# An antibody Fv against ribosomal protein bS18-alanine N-acetyltransferase

The starting design was an antibody Fv modelled with both variable domains resting on the target, a bacterial [ribosomal protein bS18]-alanine N-acetyltransferase.

Target sequence: MDKLVIRDMGEEDILEVVNIEQVSFSTPWSEQSFLRELYRKYSIMKVAVFRDKIIGYICADYKFHEACILNLAVHPDYRRRGVATILMNNVINELKNRGCVFLYLKVRFSNTGAKEFYKRFGFKTESIRKKYYSNPDEDALVMMGRL

Starting design: VH: EVQLQQSGAELVKPGASVKLSCTASGFTFTLSIIHWVKQRPEQGLEWIGRILIQLGSIKYDPKFQGKATITADTSSNTAYLQLSSLTSEDTAVYYCARLSHSYYWGQGTTLTVSS VL: DIVLTQSQKFMSTSVGDRVSVTCKASQNVRSRLAWYQQKPGQSPKALIYSASIRHSGVPDRFTGSGSGTDFTLTISNVQSEDLAEYFCQQSRSLPLTFGGGTKLEIK

The predicted pose of the binder on its target:
Amino acid sequence: MDKLVIRDMGEEDILEVVNIEQVSFSTPWSEQSFLRELYRKYSIMKVAVFRDKIIGYICADYKFHEACILNLAVHPDYRRRGVATILMNNVINELKNRGCVFLYLKVRFSNTGAKEFYKRFGFKTESIRKKYYSNPDEDALVMMGRL
Amino acid sequence: EVQLQQSGAELVKPGASVKLSCTASGFTFTLSIIHWVKQRPEQGLEWIGRILIQLGSIKYDPKFQGKATITADTSSNTAYLQLSSLTSEDTAVYYCARLSHSYYWGQGTTLTVSS
Amino acid sequence: DIVLTQSQKFMSTSVGDRVSVTCKASQNVRSRLAWYQQKPGQSPKALIYSASIRHSGVPDRFTGSGSGTDFTLTISNVQSEDLAEYFCQQSRSLPLTFGGGTKLEIK
Repeated sequence: MDKLVIRDMGEEDILEVVNIEQVSFSTPWSEQSFLRELYRKYSIMKVAVFRDKIIGYICADYKFHEACILNLAVHPDYRRRGVATILMNNVINELKNRGCVFLYLKVRFSNTGAKEFYKRFGFKTESIRKKYYSNPDEDALVMMGRL
Repeated sequence: EVQLQQSGAELVKPGASVKLSCTASGFTFTLSIIHWVKQRPEQGLEWIGRILIQLGSIKYDPKFQGKATITADTSSNTAYLQLSSLTSEDTAVYYCARLSHSYYWGQGTTLTVSS
Repeated sequence: DIVLTQSQKFMSTSVGDRVSVTCKASQNVRSRLAWYQQKPGQSPKALIYSASIRHSGVPDRFTGSGSGTDFTLTISNVQSEDLAEYFCQQSRSLPLTFGGGTKLEIK
């Protein structure tokens, strides 16, 4: 059985990443947003690779002892196979090694699957951001986990 | 099979310009990134710049700003490196290279600048 | 710019030996480090990417290790065809930069 590889994202991955992004979110990041984030000093950008294909990615940033998951997606054909968990654990371990203590994220209020996923990592609801998302307009649930 | 075929050796005089080519096959050129690298025996490998073909986005090492011009022609799957105002310091082997799914280097083009 | 230092310019070894080529980055490059082999009169060939992932077709005797600032290319069971110069390269930040190279000589 071929193994899954987690590695740093590079410029060469961006088009595949954008393709997954566009089918995963109603307000997807642009190619330029991924390129900009790729070179930010305090960002962590990872891809999951299976049989030479990008099947998922995770984007985070950090400042001092705090960090934020900015983006996480898995290719539709590879969902519910633990890929998101592997990506999360990889980034969490790196953030711990950098001295981060708190990890934040936002999800659409209606996204029950994502809420249950993050609860398994010990994330708890912290606040609500009114009308944070668009297309359609929707509140964001802000969740926080202790590393 | 992936290939990057570079143009042949060049012997040119100081002050001239030269345009080196790199023709791609075995992969989708428009979805790739082409890098250019200079090699001299005592100075090693120096990155000149790269072009993201689909976006048309070009970046240069500041040391080559004004010296090098990177372009591409998608109809011929060819990337180009133009070097201007040649001096003896431009005598080198020039490589095109790809970093996508695997790292591939062209065979190199030897440029000799001699008076 | 991120400077990559290969402290040994020359290394001499024998067939069957184990040799390690080192590369130190001036800044944290995460795992964005590659290793290349260049034989006399040839273009560079990729050995390792992402610090430790072997390129397709590269013999198992080549292994990459390290992350952050300290990286090693290890060649076990050195063969006569391993006579070459070895370069590291980082892709964490533009401009991309290369190590000065390590020439491996086989006795």

All structures and binding effects described here were predicted by computer, and none was measured experimentally. Residues are numbered sequentially along each chain, not by an antibody scheme.

The heavy chain covered a helical surface. Heavy-chain I33 and S100 lay against target E12, with I33 also reaching target E11, the salt-bridge partner of heavy-chain R50. Heavy-chain L31 and Q54 met target L15, while heavy-chain L52 and L55 rested on target L35 and E31, respectively.

Light-chain S31 and R32 met target D8 on a strand, and light-chain L94 leaned on target Y39. Light-chain R30 and R92 hydrogen-bonded to the backbone of the target loop running from R40 to S43.

## Heavy-chain Q to Y at position 54

Replacing Q with Y at heavy-chain position 54 was predicted to be beneficial, and the variant became the running best. Both residues lay against target L15 from CDR-H2. An aromatic ring may cover that leucine better than a small amide does.

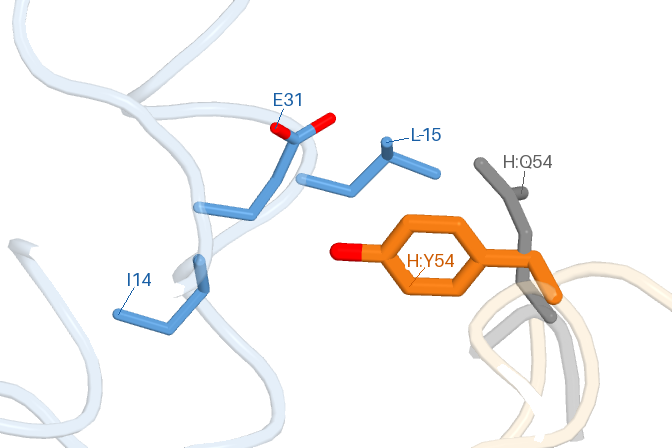
Heavy-chain Q to Y at position 54, with the old side chain in gray, the new one in orange, and target I14, L15 and E31 in blue. Here and below, any dashes link polar atoms that lie close in one sampled model; only those that persist from model to model count as bonds in the text.

## Light-chain R to H at position 92

The variant with R to H at light-chain position 92 was predicted to bind far more weakly and was dropped. In CDR-L3, the arginine had hydrogen-bonded to the backbone of target L38, R40 and K41. The histidine variant could not be placed reliably, so its contacts offered no explanation.

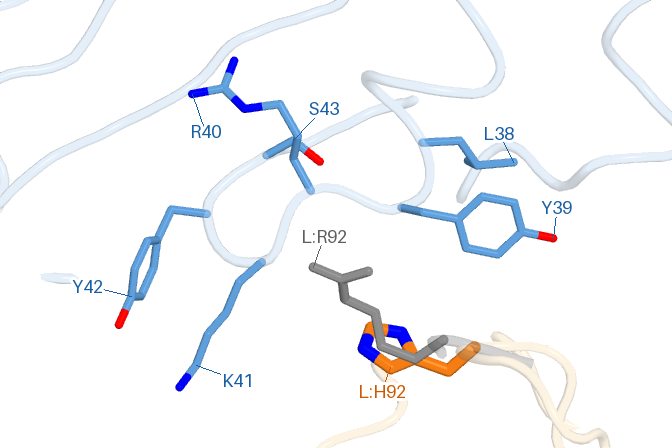
Light-chain R to H at position 92, with target L38 through S43.

## Heavy-chain S to K at position 102; light-chain R to Q at position 30

Together, heavy-chain K102 and light-chain Q30 were expected to enhance affinity, and both were carried forward. Light-chain R30 had bonded to the backbone of target K41 and S43, but sat near the like-charged target R98. Glutamine kept the S43 bond and plausibly relieved the repulsion.

Heavy-chain K102 only grazed target E12, where serine had made no lasting contact. Elsewhere, heavy-chain R98 gained a salt bridge to target E12, and light-chain R32 bonded to the backbone of target L38. Neither replacement could be credited alone.

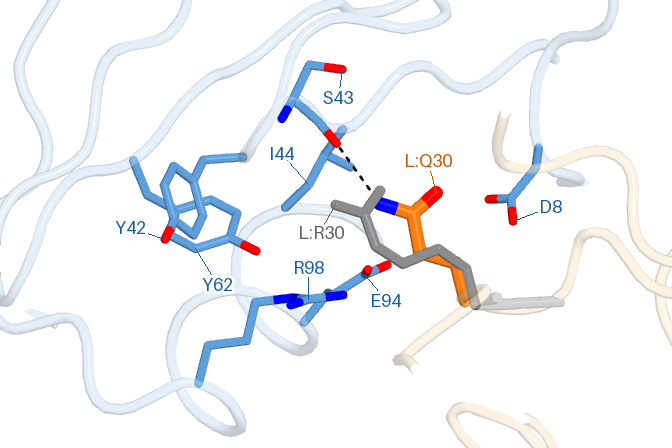
Light-chain R to Q at position 30, with target residues including S43, E94 and R98.

## Heavy-chain H to S at position 101; light-chain Q to M at position 30 and S to T at position 93

Combining heavy-chain S101 with light-chain M30 and T93 gave a much poorer predicted binder, so the running best stood. Methionine lost the bond to target S43 and made only glancing contacts, perhaps a poor trade beside exposed backbone. Heavy-chain position 101 exchanged contact with target R7 for a hydrogen bond to target E12, while heavy-chain R98 lost its salt bridge. Light-chain position 93 skimmed target Y39 as before.

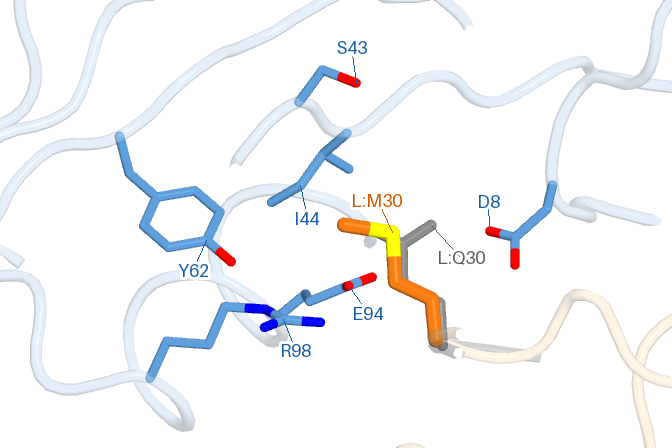
Light-chain Q to M at position 30, with target D8, S43, I44, Y62, E94 and R98.

## Heavy-chain L to K at position 31 and Y to R at position 54; light-chain L to H at position 96

With heavy-chain K31 and R54 and light-chain H96, the Fv was predicted to bind more tightly and became the running best. Heavy-chain Y54 had by now only brushed target I14, L15 and E31, whereas arginine lay along L15 and formed a salt bridge with E31. Its long stem and charged tip seemed suited to a leucine beside an acid.

Heavy-chain K31 preserved the contact with target L15. Light-chain H96 hydrogen-bonded to target Y39, where leucine had made no consistent contact. The gain could not be divided among the replacements.

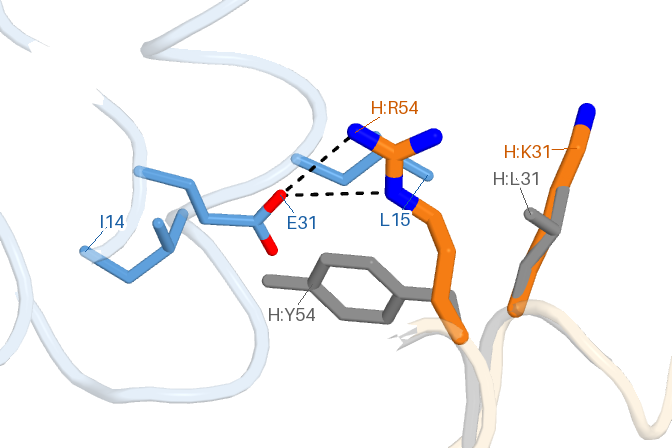
Heavy-chain Y to R at position 54 and L to K at position 31, with target I14, L15 and E31.

## Light-chain R to L at position 92

Changing R to L at light-chain position 92 was expected to reduce affinity sharply, and arginine stayed. Leucine only grazed target L38 and Y39, giving up the backbone bonds, and light-chain H96 lost its bond to target Y39. A wholly nonpolar side chain probably suited this stretch of polar backbone badly.

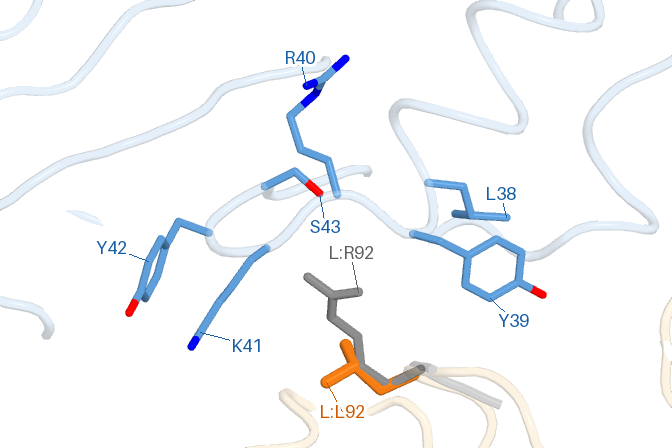
Light-chain R to L at position 92, with target L38 through S43.

## Heavy-chain R to N at position 98; light-chain S to F at position 50 and L to V at position 94

The set of heavy-chain N98 and light-chain F50 and V94 was predicted to be deleterious and was not kept. Phenylalanine in CDR-L2 spread over target R7, D8 and M9, where serine had met only R7, but light-chain I53 lost its own contact with that arginine. The asparagine gave up a faint contact with target E12, and the valine stayed on target Y39. Crowding by the ring was one possible cause.

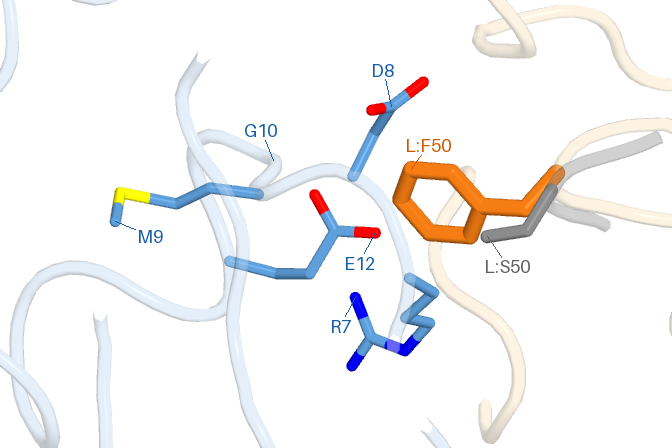
Light-chain S to F at position 50, with target R7, D8, M9, G10 and E12.

## Heavy-chain L to F at position 55; light-chain Q to Y at position 30 and S to T at position 31

A variant carrying heavy-chain F55 and light-chain Y30 and T31 was predicted to bind much more weakly and was set aside. The tyrosine traded the bond to target S43 for bonds to target Y62 and the K41 backbone, and leaned on target R98. The threonine added a bond to target D8. Heavy-chain F55 remained against target E31, but heavy-chain R54 lost its salt bridge there. That loss may have contributed, although the contacts did not readily explain so large a drop.

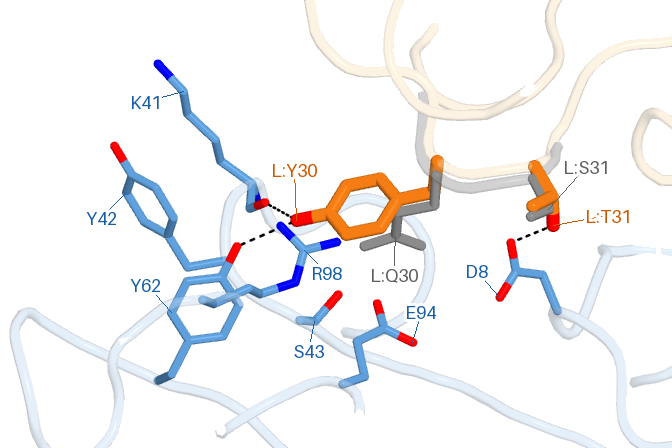
Light-chain Q to Y at position 30 and S to T at position 31, with target residues including D8, K41, S43 and Y62.

## Heavy-chain K to R at position 102; light-chain I to L at position 53

Pairing heavy-chain R102 with light-chain L53 was predicted to be neutral, leaving the running best in place. The arginine skimmed target E12, E16 and D52, where lysine had held no stable contact, and the leucine reached target V5 as well as R7. Light-chain R32 and Y49 gained contacts, while light-chain H96 lost its hydrogen bond.

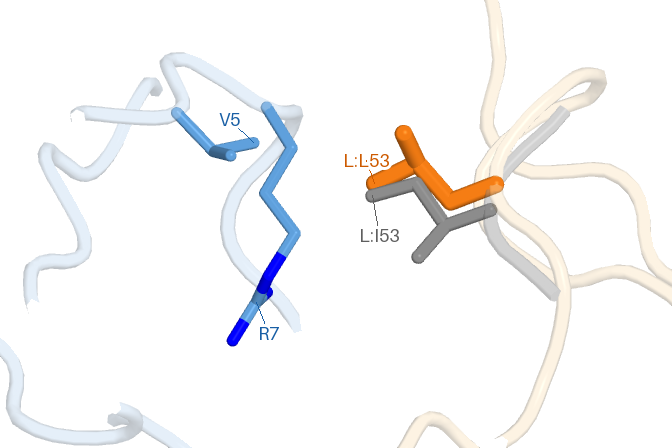
Light-chain I to L at position 53, with target V5 and R7.

## Heavy-chain L to I at position 55; light-chain R to Q at position 92 and L to I at position 94

Predicted affinity was about unchanged with heavy-chain I55 and light-chain Q92 and I94, and none was adopted. The isoleucines kept the leucines' contacts with target E31 and Y39. Glutamine merely brushed target Y39, losing the arginine's backbone bonds, and light-chain R32 let go of target L38. Those bonds were therefore dispensable in this combination. A flexible polar side chain may be tolerated at light-chain position 92 where leucine and histidine were not, or the isoleucines may have compensated.

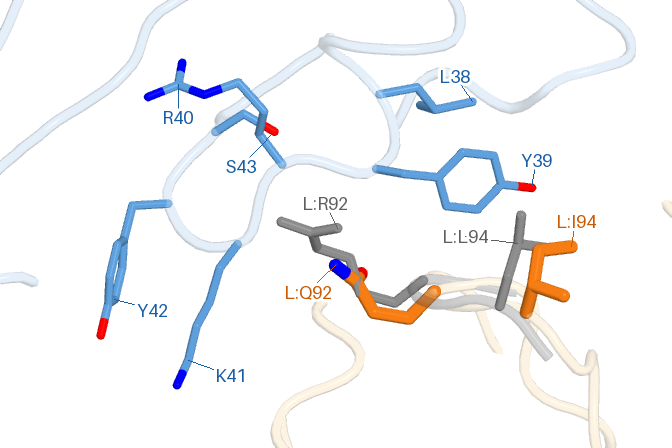
Light-chain R to Q at position 92 and L to I at position 94, with target L38 through S43.

## Light-chain S to A at position 93

On its own, S to A at light-chain position 93 was predicted to be neutral, and serine remained. Either residue made only slight contact with target Y39, suggesting that the hydroxyl mattered little. Light-chain H96 lost its bond to that tyrosine without evident cost.

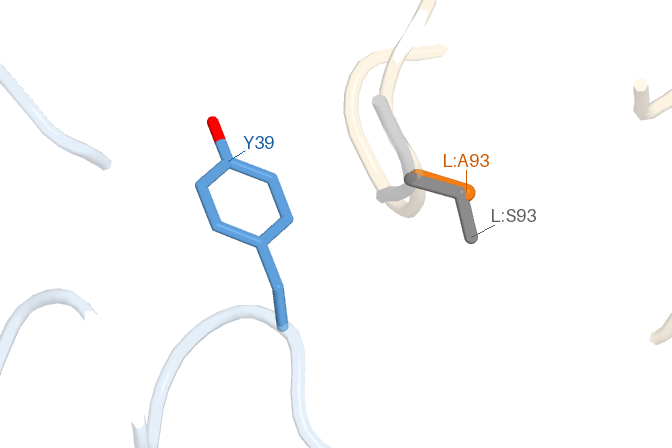
Light-chain S to A at position 93, with target Y39.

## Heavy-chain L to K at position 52

The replacement of L with K at heavy-chain position 52 produced a far poorer predicted binder and was discarded. Leucine had nestled against target L35, whereas lysine lay against target E12, with the Fv in a different pose. A charge at this hydrophobic contact probably destabilized the original arrangement.

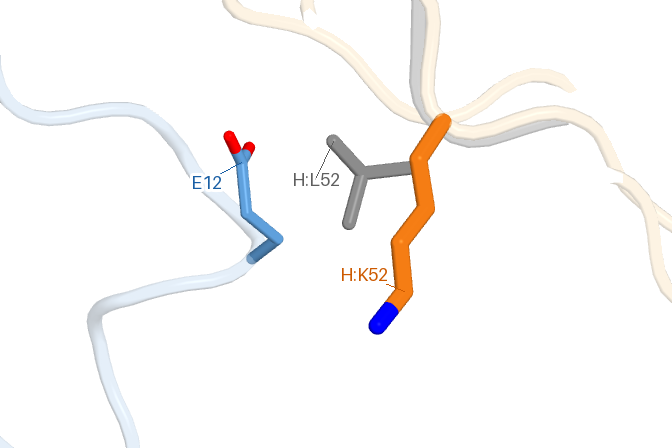
Heavy-chain L to K at position 52, with target E12 and the old binder laid onto the new pose.

## Heavy-chain I to V at position 33 and L to I at position 52; light-chain L to N at position 94

Heavy-chain V33 and I52 with light-chain N94 were expected to reduce affinity, and the running best held. Each kept its predecessor's target partners, and the valine added a backbone hydrogen bond to target E12. Heavy-chain H101 and light-chain R32 gained bonds, while light-chain R92 lost its bond to target L38. Polar asparagine may have suited the ring of target Y39 less well, but its effect was not isolated.

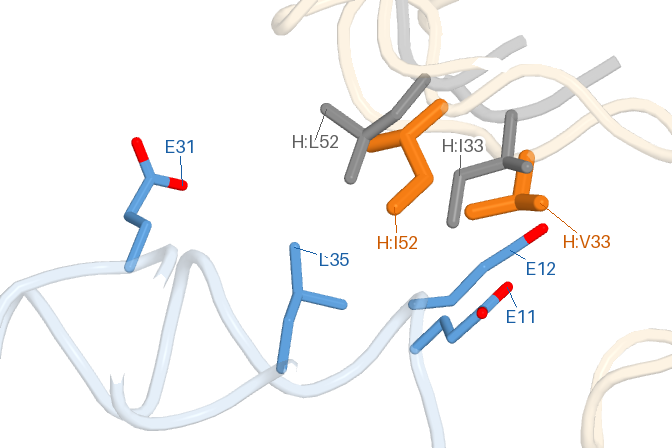
Heavy-chain I to V at position 33 and L to I at position 52, with target E11, E12, E31 and L35.

## Light-chain S to P at position 50

S to P at light-chain position 50 was predicted to be strongly deleterious and was not retained. Proline still met target R7, and light-chain S31 gained a bond to target D8, but light-chain I53 lost contact with target R7, as in the phenylalanine variant. Both the rigid residue and the bulky one may have disturbed how CDR-L2 sat on the strand.

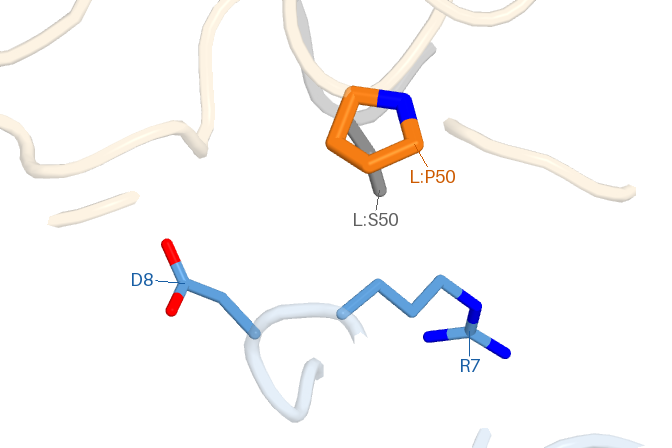
Light-chain S to P at position 50, with target R7 and D8.

## Heavy-chain S to D at position 57; light-chain S to A at position 93

The variant with heavy-chain D57 and light-chain A93 was predicted to bind about as tightly as the running best and did not displace it. Aspartate lost the serine's faint contact with target Q32, and alanine again skimmed target Y39. Both positions appeared peripheral.

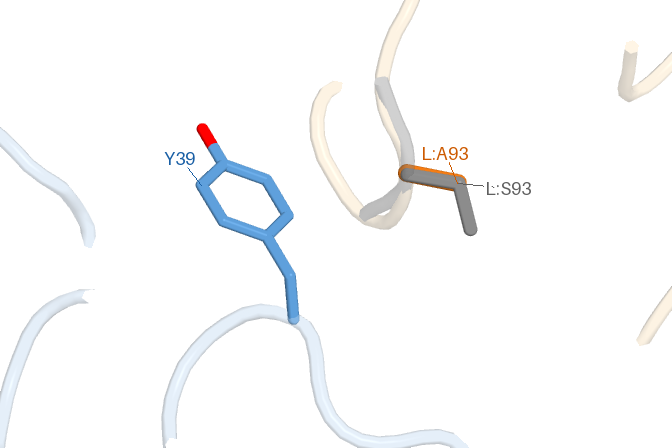
Light-chain S to A at position 93, shown beside target Y39.

## Heavy-chain I to H at position 33, L to I at position 52 and L to H at position 55

Heavy-chain H33, I52 and H55 were together expected to leave affinity much the same and were not carried forward. H33 stayed against target E11 and E12 and added hydrogen bonds to them, while H55 bonded to target E31 instead of simply resting on it. The isoleucine only grazed target E31 and L35, and light-chain H96 lost its bond. New polar contacts may have offset looser hydrophobic packing.

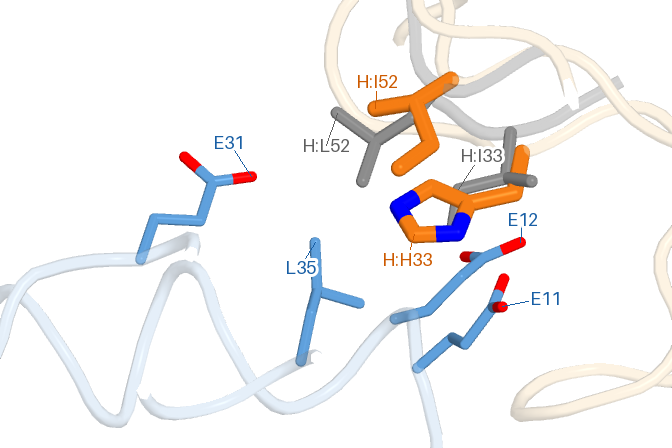
Heavy-chain I to H at position 33 and L to I at position 52, with target E11, E12, E31 and L35.

## The final design and what the target wants

The overall best carried heavy-chain K31, R54 and K102 with light-chain Q30 and H96, and was predicted to bind far more tightly than the starting design.

Final design: VH: EVQLQQSGAELVKPGASVKLSCTASGFTFTKSIIHWVKQRPEQGLEWIGRILIRLGSIKYDPKFQGKATITADTSSNTAYLQLSSLTSEDTAVYYCARLSHKYYWGQGTTLTVSS VL: DIVLTQSQKFMSTSVGDRVSVTCKASQNVQSRLAWYQQKPGQSPKALIYSASIRHSGVPDRFTGSGSGTDFTLTISNVQSEDLAEYFCQQSRSLPHTFGGGTKLEIK

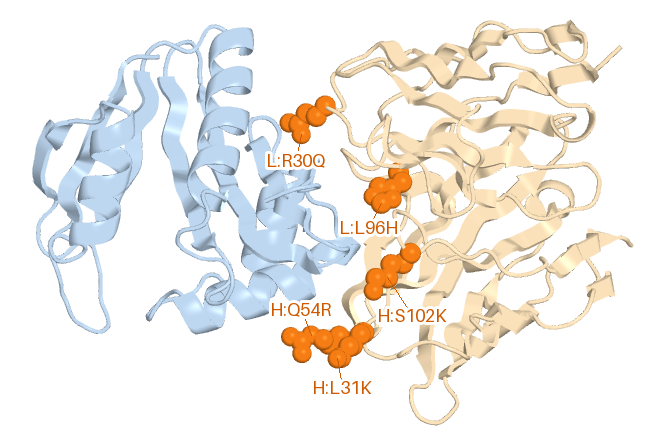
The final complex, with the target in pale blue, the binder in pale orange and the side chains that differ from the start as orange spheres.

On the heavy chain, the predictions favored a hydrophobic residue at position 52 against target L35, with long basic side chains nearby: R50 at target E11, K31 on target L15, and R54 spanning target L15 and E31. Heavy-chain positions 33 and 55 tolerated aliphatic residues or, in one combination, histidine.

On the light chain, they favored uncharged, polar glutamine at position 30 near target S43 and R98, small serine at position 50 by target R7, and leucine or isoleucine at position 94 on target Y39. Light-chain position 92 suited a flexible polar residue, with arginine reaching the loop backbone.

The clearest things to avoid were lysine at heavy-chain position 52, proline at light-chain position 50, and leucine or histidine at light-chain position 92. Methionine and tyrosine at light-chain position 30 were also suspect, though tested only alongside other replacements. Extra contacts alone were no reliable sign of tighter predicted binding.